# Side-chain requirements of a nanobody against ribosomal protein uS10

A binder at this site on small ribosomal subunit protein uS10, from Gluconacetobacter diazotrophicus, faces a mixed chemical problem. A helix and a neighbouring strand present hydrophobic side chains among acidic residues and exposed backbone groups. Covering the former can displace water from the latter, which then need other hydrogen-bond partners. All structures and binding outcomes described here are computed predictions, not experimental measurements.

Target sequence: MDNQNIRIRLKAYDHRVLDNSTKEIVNTAKRTGARVRGPIPLPTHIEKFTVNRSPHVDKKSREQFEIRTHRRLLDIVEPTPQTVDALMKLDLAAGVDVEIKL

Starting nanobody: QVQLVESGGGLVQAGGSLRLSCAASGRIDYFLFLGWFRRAPGKEREFVATIVTMTGRTFYTDSVKGRFTISRDHAKNTVSLQMNSLRPEDTAVYYCAASNHLRGREDPEKYKYWGQGTRVTVSA

A model of the two together, with the target as the first chain:
């Protein structure tokens, strides 16, 4: 497994939380002897919703809302077994989704 | 795209043993976790066991610790669940599942790939 790179995709609604968690992953990988490429930002995913409103408001019966999902990509190069174990033990913020592509 | 196929289910008396097997169409090293969930009639899927494919570390739900053993065979590209000292409460459809999410190893919503299930019935 020493030659297998790990590609990590992080997603969150809060970019500050996302960047902090990304930094924790990078530091953990480096501390365990792996090298890191990135992190790089990926395009923000924007999801728009139209909501019909009750008639109590000045004829504006529809409002539009956005949900933004911020994303980051990084590669861990030449990970060690300690790298994988350390990543699994990280106590990352609850709003961050971390997906690994092997 | 990725297919998981379970085998080894059946009918067994309480105290007996069964060995479930899960074959993957792609390399098992492409997943972070390969594991087993089960669904008893009228209940939601519950976590049983999972293995970290890269390291071999294992995790179990409390009710099966000491009775069930998850293992991987990298050469055969399979994950197995040895179930010993079976109880009627273990009766369920057992599913093999795979995840690439770092967190939520016991959360079925984090597992993206699922087999069709194999039925295990433990009679009194």
């Amino acid at each position: 497994m020493d030659n297998q790179n790990i590609r990590i995709r992080l997603k969150a609604y809060d970019h500050r939380v996302l960047d902090n968690s990304t930094k924790e992953i990078v530091n953990t990988a480096k501390r365990t002897g792996a090298r890191v490429r990135g992190p790089i930002p990926l395009p923000t995913h924007i999801e728009k919703f139209t909501v019909n409103r009750s008639p109590h408001v000045d004829k504006k019966s529809r409002e539009q809302f956005e949900i933004r999902t911020h994303r980051r990509l990084l590669d861990i190069v030449e990970p060690t077994p300690q790298t994988v174990d350390a990543l699994m033990k990280l106590d990352l913020a609850a709003g961050v989704d971390v997906e690994i592509k092997l | 795209q990725v297919q998981l196929v379970e085998s080894g289910g059946g009918l067994v008396q309480a105290g007996g043993s069964l060995r479930l097997s899960c074959a993957a169409s792609g390399r098992i090293d492409y997943f972070l976790f390969l594991g087993w969930f089960r669904r008893a009639p009228g209940k939601e899927r519950e976590f049983v066991a999972t293995i970290v494919t890269m390291t071999g570390r294992t995790f179990y739900t409390d009710s099966v610790k000491g009775r069930f053993t998850i293992s991987r065979d990298h050469a055969k590209n399979t994950v197995s669940l040895q179930m010993n000292s079976l109880r009627p409460e273990d009766t369920a459809v057992y599913y093999c599942a795979a995840s690439n999410h770092l967190r939520g190893r016991e959360d079925p919503e984090k597992y993206k790939y699922w087999g069709q299930g194999t039925r295990v019935t433990v009679s009194a």

Residues are numbered sequentially along each chain, without an antibody scheme. At the start, binder Phe33 in the first complementarity-determining region (CDR1) joins Val52 and Phe59 of CDR2 around Met88 on the target helix. Binder Met54 and Thr55 cover target Val84, and binder Arg57 pairs with target Asp85. CDR3 runs along the target strand, with backbone hydrogen bonds from binder Asn100 to target Ile100 and from binder Leu102 to target Val98. Every substitution is in the binder, and each round is built on and compared with the best design so far.

## 1. Y30I/K110V

Computed binding is essentially unchanged by Y30I/K110V, and neither substitution is kept. In CDR1, isoleucine only grazes target Leu102, as tyrosine does. Valine in CDR3 removes the salt bridge from binder Lys110 to target Asp97, suggesting that this pair is dispensable or offset by new contacts elsewhere.

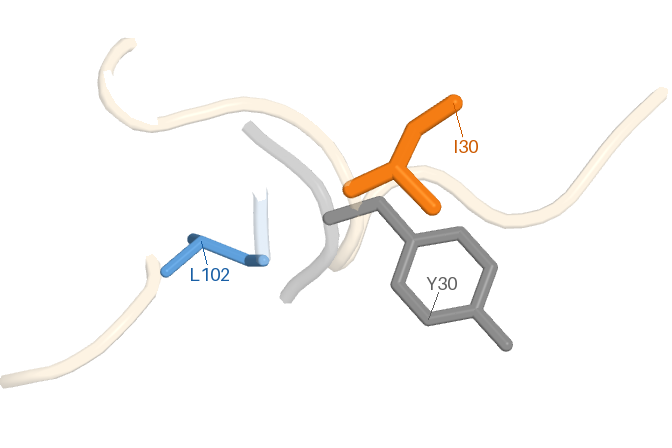
Y30I beside target Leu102, with the old side chain in gray, the new one in orange and the target in blue. Only one of the repeated predictions is pictured each time, with dashes for its possible hydrogen bonds; the text counts only contacts that most of the models share.

## 2. V52Y/R103W

With V52Y/R103W, computed binding goes down sharply, and the pair is discarded. Binder Val52 originally rests against target Met88, while Arg103 in CDR3 hydrogen-bonds to the backbone of target Leu92, Ala93 and Val96. The variant cannot be placed reliably, so crowding by either aromatic ring remains conjecture.

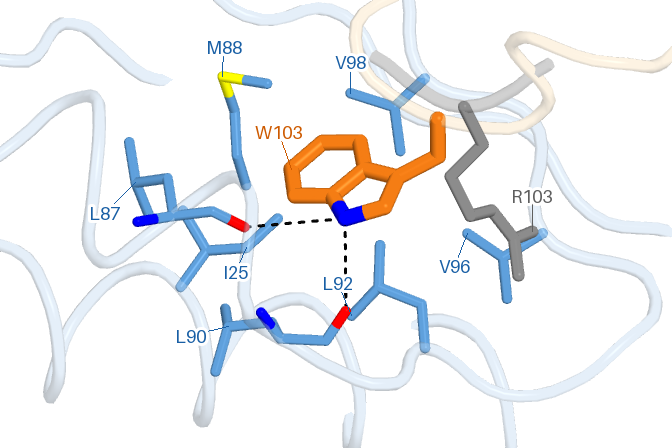
R103W among target residues including Leu87, Met88, Leu92 and Val96.

## 3. Y30R/E106T

Y30R/E106T sends computed binding up and becomes the best design so far. Binder residue 30 still only brushes target Leu102, and residue 106 in CDR3 has no stable target contact before or after. The pair makes the binder more positive, but the contacts do not explain the gain.

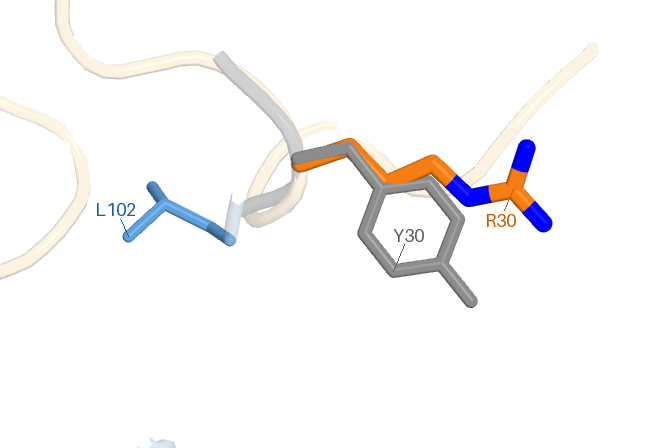
Y30R next to target Leu102.

## 4. F33Y/H101Y

After F33Y/H101Y, computed binding holds level, and the pair is left aside. Either ring at binder position 33 lies against target Met88. In CDR3, Tyr101 trades histidine's hydrogen bond to target Asp97 for packing against it, while staying on target Glu99.

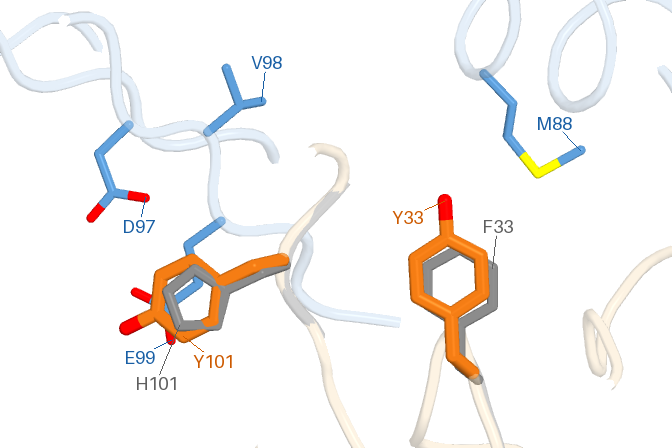
H101Y and F33Y with target Met88, Asp97, Val98 and Glu99.

## 5. R103I

Computed binding goes down with R103I alone, so arginine stays. Isoleucine preserves the packing against target Leu92, but its side chain cannot donate hydrogen bonds to the backbone of target Leu92, Ala93 and Val96. This loop appears to need a polar partner as well as hydrocarbon cover.

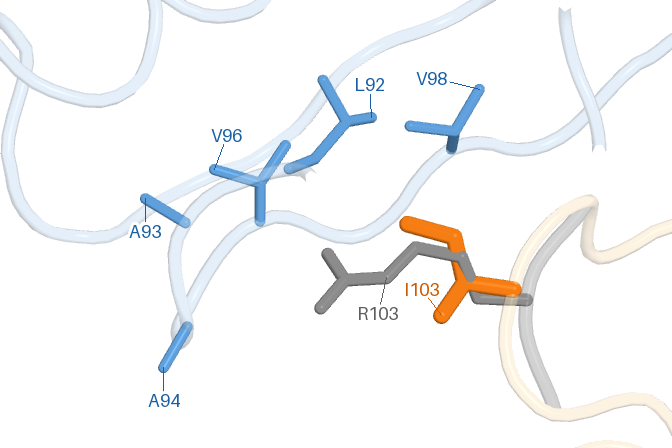
R103I at the target loop containing Leu92, Ala93, Ala94 and Val96.

## 6. T55K/R103I

T55K/R103I drives computed binding far down and is rejected. The loop hydrogen bonds vanish again. In CDR2, Lys55 replaces threonine's packing on target Pro81 and Val84 with a hydrogen bond to the Pro81 backbone, and binder Met54 loses target Ile6 and Val84. The drop exceeds that of round 5, suggesting that lysine adds a penalty by disturbing this hydrophobic patch.

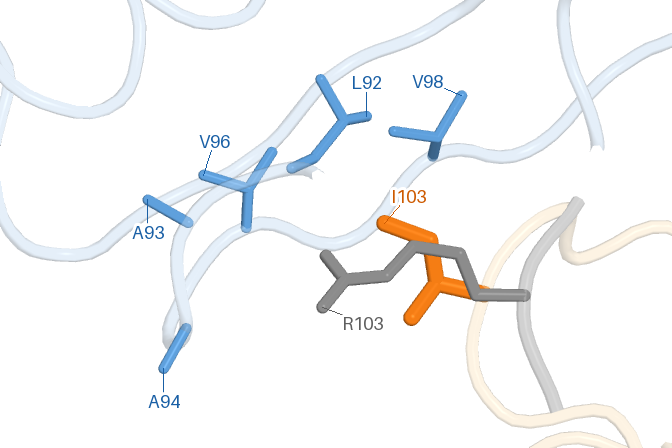
R103I facing target Leu92, Ala93, Val96 and Val98.

## 7. R30Y/M54L

R30Y/M54L makes little difference to computed binding and is not adopted. Binder Tyr30 remains marginal to the interface. In CDR2, Leu54 covers target Met1, Ile6, Val84 and Leu102 just as methionine does, consistent with their similar size and nonpolar character.

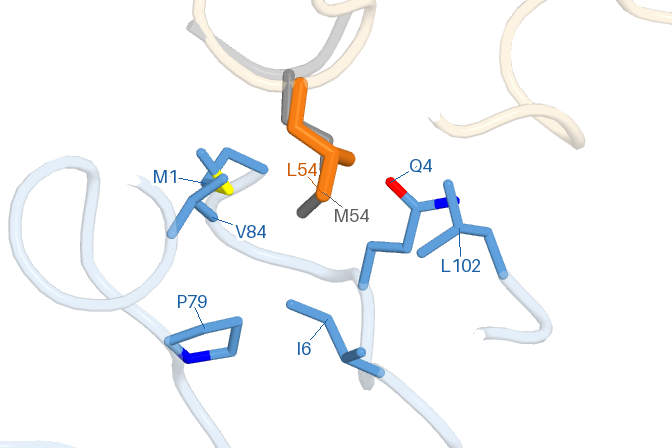
M54L amid target Met1, Ile6, Val84 and Leu102.

## 8. D29E/R105P

Under D29E/R105P, computed binding goes down, and both are dropped. In CDR1, Asp29 sits near the like charge of target Asp2, whereas Glu29 contacts target Met1 and Gln4. In CDR3, Pro105 skims target Met88 where arginine has no lasting contact. However, the hydrogen bonds from binder His101 to target Asp97 and from binder Leu102 to target Val98 disappear. Proline's constrained backbone may distort CDR3, although its effect is not isolated.

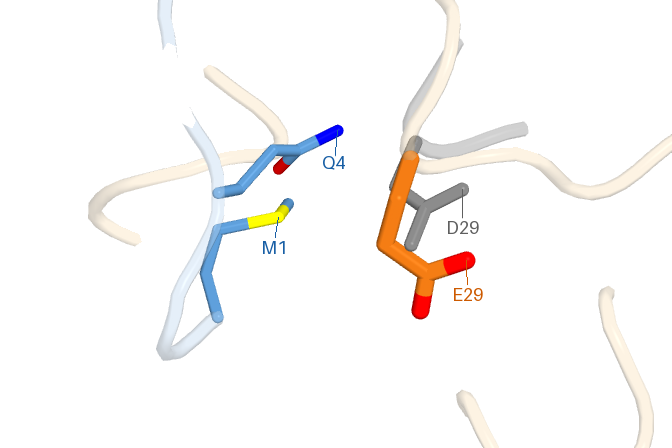
D29E near target Met1 and Gln4.

## 9. T55H

T55H leaves computed binding about where it is, so threonine remains. Histidine keeps the packing on target Pro81 and Val84 and adds contact with target Asp85, including a hydrogen bond. That bond may merely repay the cost of displacing water from the carboxylate.

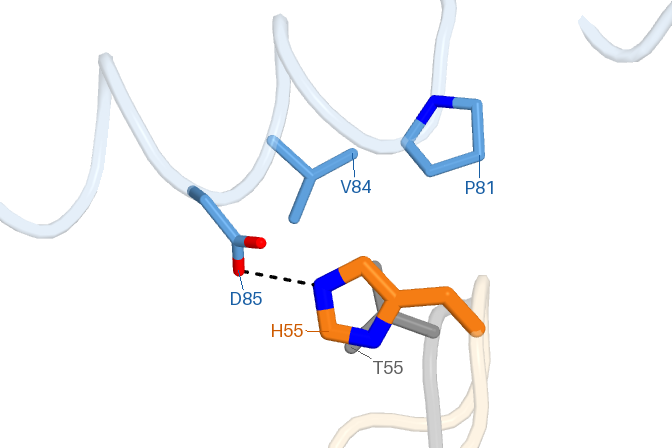
T55H against target Pro81, Val84 and Asp85.

## 10. N100S/H101Y

Computed binding goes up slightly with N100S/H101Y, and both are carried forward. Binder Ser100 retains the backbone hydrogen bond to target Ile100 but loses asparagine's packing there. Binder Tyr101 rests on target Glu99 without histidine's bond to target Asp97. These contacts offer no clear reason for the small gain.

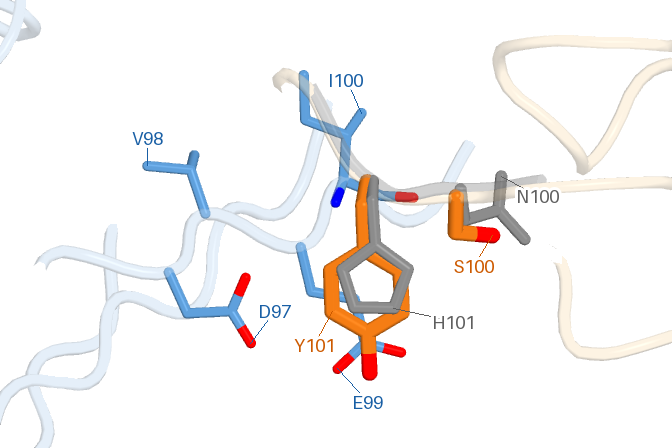
N100S and H101Y along target Asp97, Val98, Glu99 and Ile100.

## 11. Y101M/R103Q

Y101M/R103Q brings no appreciable change in computed binding and is not retained. Binder Met101 extends the packing from target Glu99 to Asp97 and Val98. Binder Gln103 gives up target Leu92 and Ala93 but hydrogen-bonds to the backbone of target Val96 and Val98, so a neutral donor may do part of arginine's work.

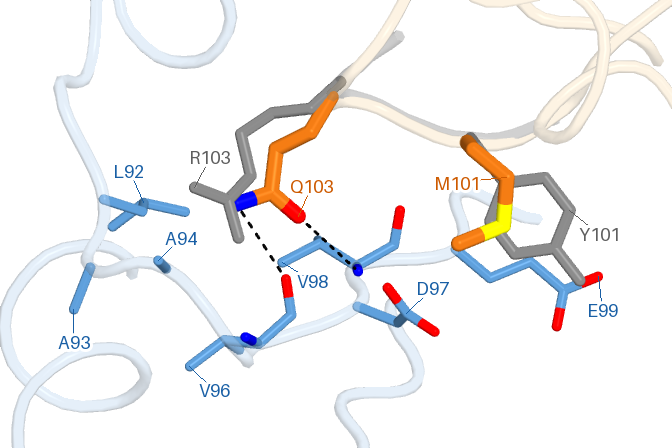
R103Q and Y101M with target Leu92, Val96, Asp97, Val98 and Glu99.

## 12. T55I

Computed binding stays level with T55I, which is set aside. Isoleucine adds target Asp85 to threonine's contacts with Pro81 and Val84. Binder Val52 and Phe59 meanwhile leave target Met88 as binder Leu32 reaches it, suggesting that packing is redistributed without net benefit.

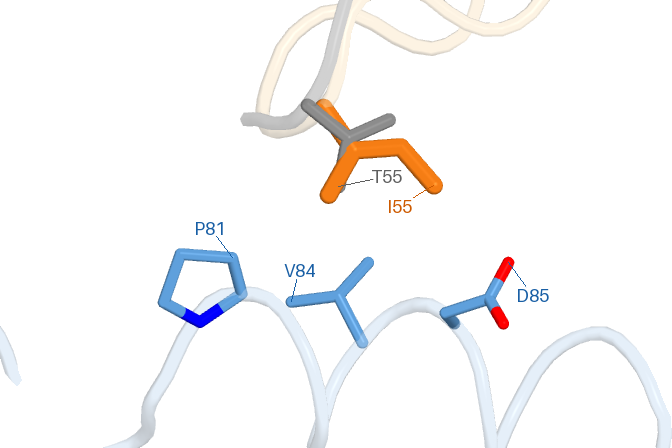
T55I beside target Pro81, Val84 and Asp85.

## 13. M54L/Y101H

The pair M54L/Y101H is roughly neutral for computed binding and is not kept. Binder Leu54 matches methionine's contacts with target Ile6, Val84 and Leu102. Binder His101 regains the hydrogen bond to target Asp97 but gives up tyrosine's packing on target Glu99. Small opposing effects could be hidden in such a pair.

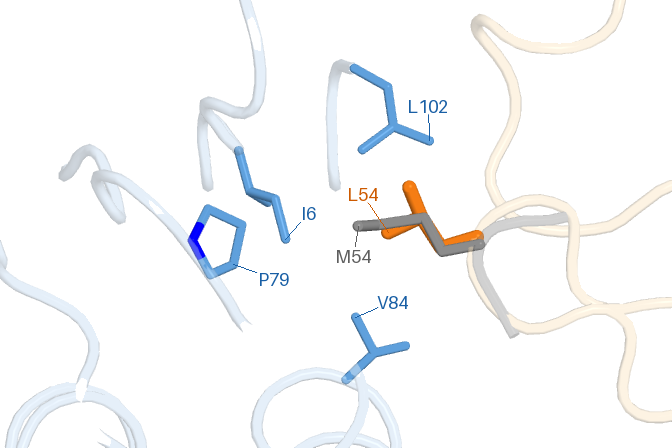
M54L with target Ile6, Pro79, Val84 and Leu102.

## 14. M54L

On its own, M54L nudges computed binding up and joins the best design so far. Leucine reaches target Met1 while holding Ile6, Val84 and Leu102, perhaps fitting this patch a little better. Comparison with round 13 also hints at a slight preference for tyrosine over histidine at binder position 101.

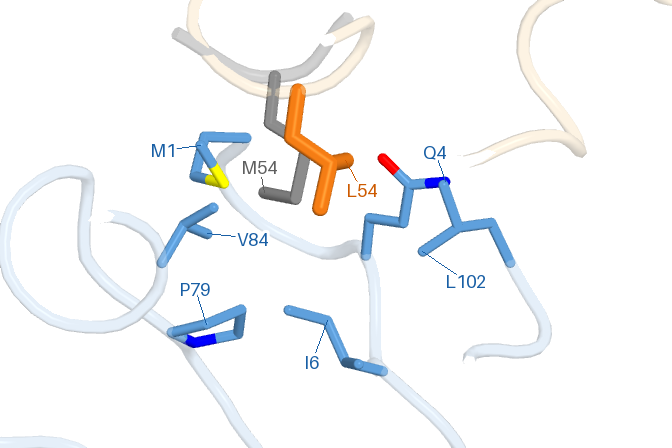
M54L surrounded by target Met1, Ile6, Val84 and Leu102.

## 15. T53S/L54M

T53S/L54M takes computed binding down and is discarded. In CDR2, serine at position 53, like threonine, has only glancing target contact. Binder Met54 lacks leucine's contact with target Ile6, and binder Arg30 approaches the like charge of target Lys101. Either could contribute, as could a loop loosened by the loss of threonine's branch.

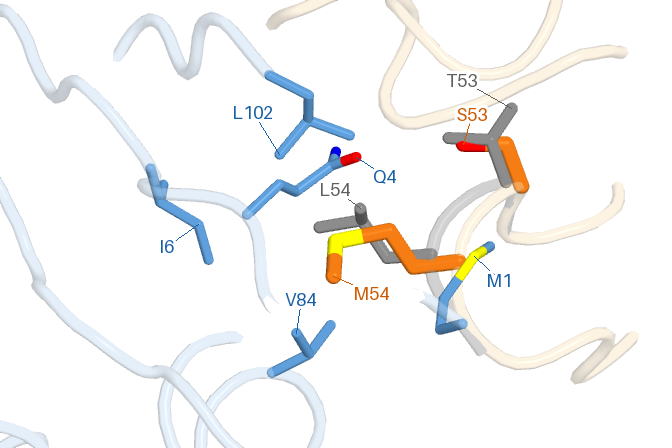
L54M and T53S near target Met1, Ile6, Val84 and Leu102.

## 16. F33Y/L102R

Computed binding goes down steeply with F33Y/L102R, and neither is adopted. Binder Leu102 in CDR3 nestles among target Leu87, Met88 and Val98. Arginine keeps the backbone pairing with Val98, touches target Ile100 and bonds to the backbone of target Leu87, Met88 and Leu90, but forfeits leucine's packing. Binder Tyr33 also retains little contact with target Met88. Since F33Y is tolerated in the round 4 pair, a charge in this hydrophobic space is the likelier cause.

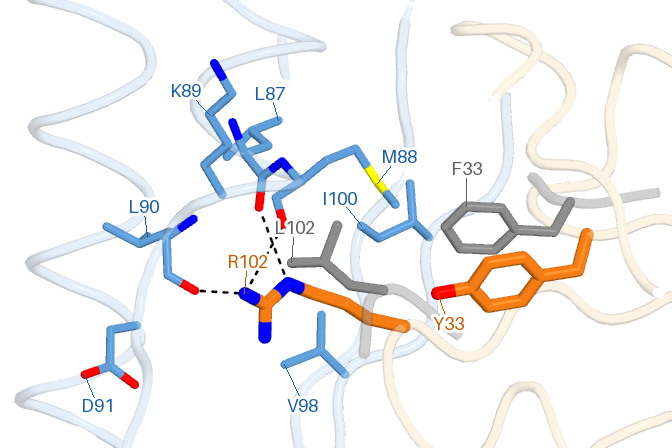
L102R and F33Y with target Leu87, Met88, Leu90, Val98 and Ile100.

## 17. L32F/L54M

With L32F/L54M, computed binding goes up, and both substitutions are kept. In CDR1, Leu32 contacts only target Ile100, whereas Phe32 also reaches target Val84 and Met88, plausibly filling the space between strand and helix. Binder Met54 has the same partners as leucine.

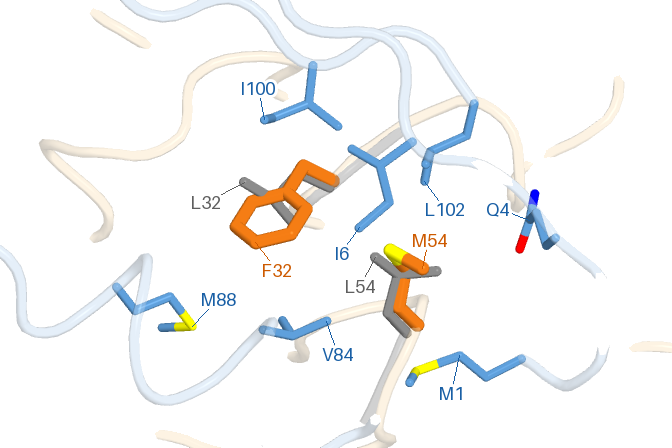
L54M and L32F among target Met1, Ile6, Val84, Met88, Ile100 and Leu102.

## 18. M54L

Repeating M54L in this background leaves computed binding much the same, so methionine stays. Leucine adds target Gln4 to otherwise identical contacts. Because the two residues perform alike here, the gain in round 17 is best attributed to binder Phe32.

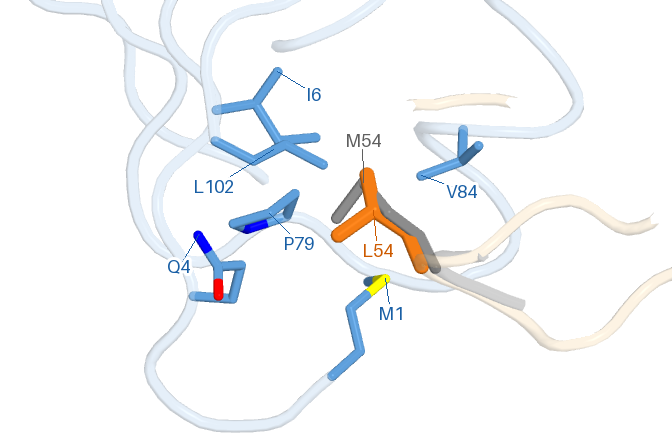
M54L alongside target Met1, Gln4, Ile6, Val84 and Leu102.

## 19. M54L/R103Q

Computed binding hardly moves with M54L/R103Q, and the pair is not carried forward. Binder Leu54 again adds target Gln4. Binder Gln103 stays against target Leu92 and replaces arginine's hydrogen bonds with one to the backbone of target Leu90. Together with rounds 5 and 11, this suggests that hydrogen-bond donation matters more here than charge.

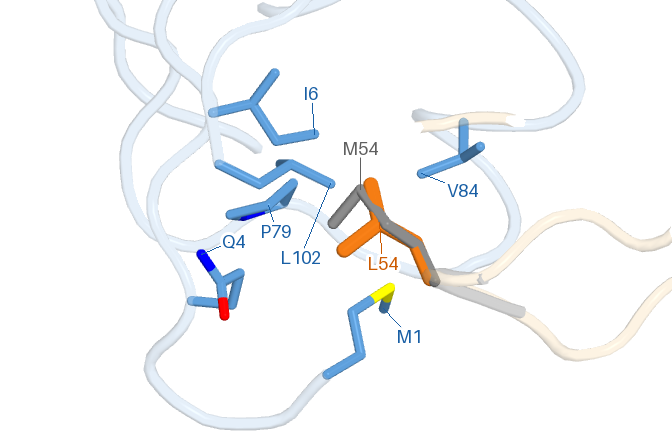
M54L in the patch formed by target Met1, Gln4, Ile6, Pro79, Val84 and Leu102.

## What the predictions favor

The best design overall comes from round 17 and differs from the start by Y30R/L32F/N100S/H101Y/E106T. Its computed binding is far above that of the starting nanobody, and its interface is predicted with confidence.

Final nanobody: QVQLVESGGGLVQAGGSLRLSCAASGRIDRFFFLGWFRRAPGKEREFVATIVTMTGRTFYTDSVKGRFTISRDHAKNTVSLQMNSLRPEDTAVYYCAASSYLRGRTDPEKYKYWGQGTRVTVSA

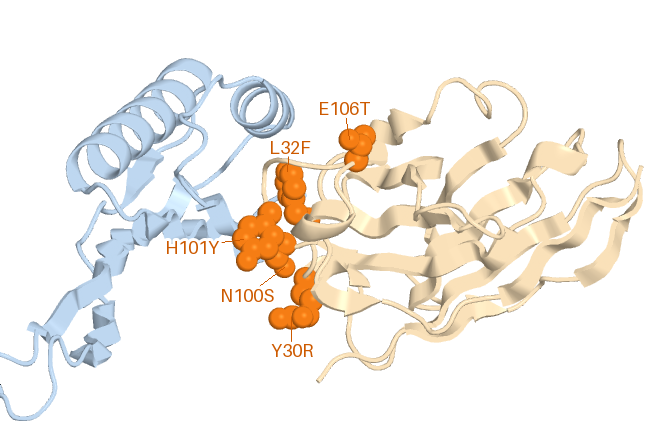
The whole final complex, with the target in pale blue, the binder in pale orange and the side chains that differ from the start as orange spheres.

The predictions favor a hydrophobic core spanning the target's helix and strand. Binder Phe32 links target Val84, Met88 and Ile100, binder Leu102 sits among target Leu87, Met88, Val98 and Ile100, and binder Phe33, Val52 and Phe59 complete the cover of Met88. Methionine and leucine both suit binder position 54.

Around this core, they favor hydrogen bonds to the target backbone. Binder residues 100 and 102 pair with the strand through their main chains, with a slight preference for Ser100 and Tyr101 together. Position 103 is best served by a long donor, arginine or glutamine. Binder Arg57 and Lys110 form salt bridges with target Asp85 and Asp97, although the latter pair may be dispensable, and binder position 55 accepts threonine, histidine or isoleucine. Arg30 and Thr106 are favored as a pair, without an evident structural reason.

The predictions disfavor isoleucine at binder position 103, especially with lysine at 55, and probably a charge at 102. V52Y/R103W, D29E/R105P and T53S/L54M are also best avoided, although their individual effects are unresolved. Added polar contacts appear to be poor compensation for lost core packing or backbone pairing.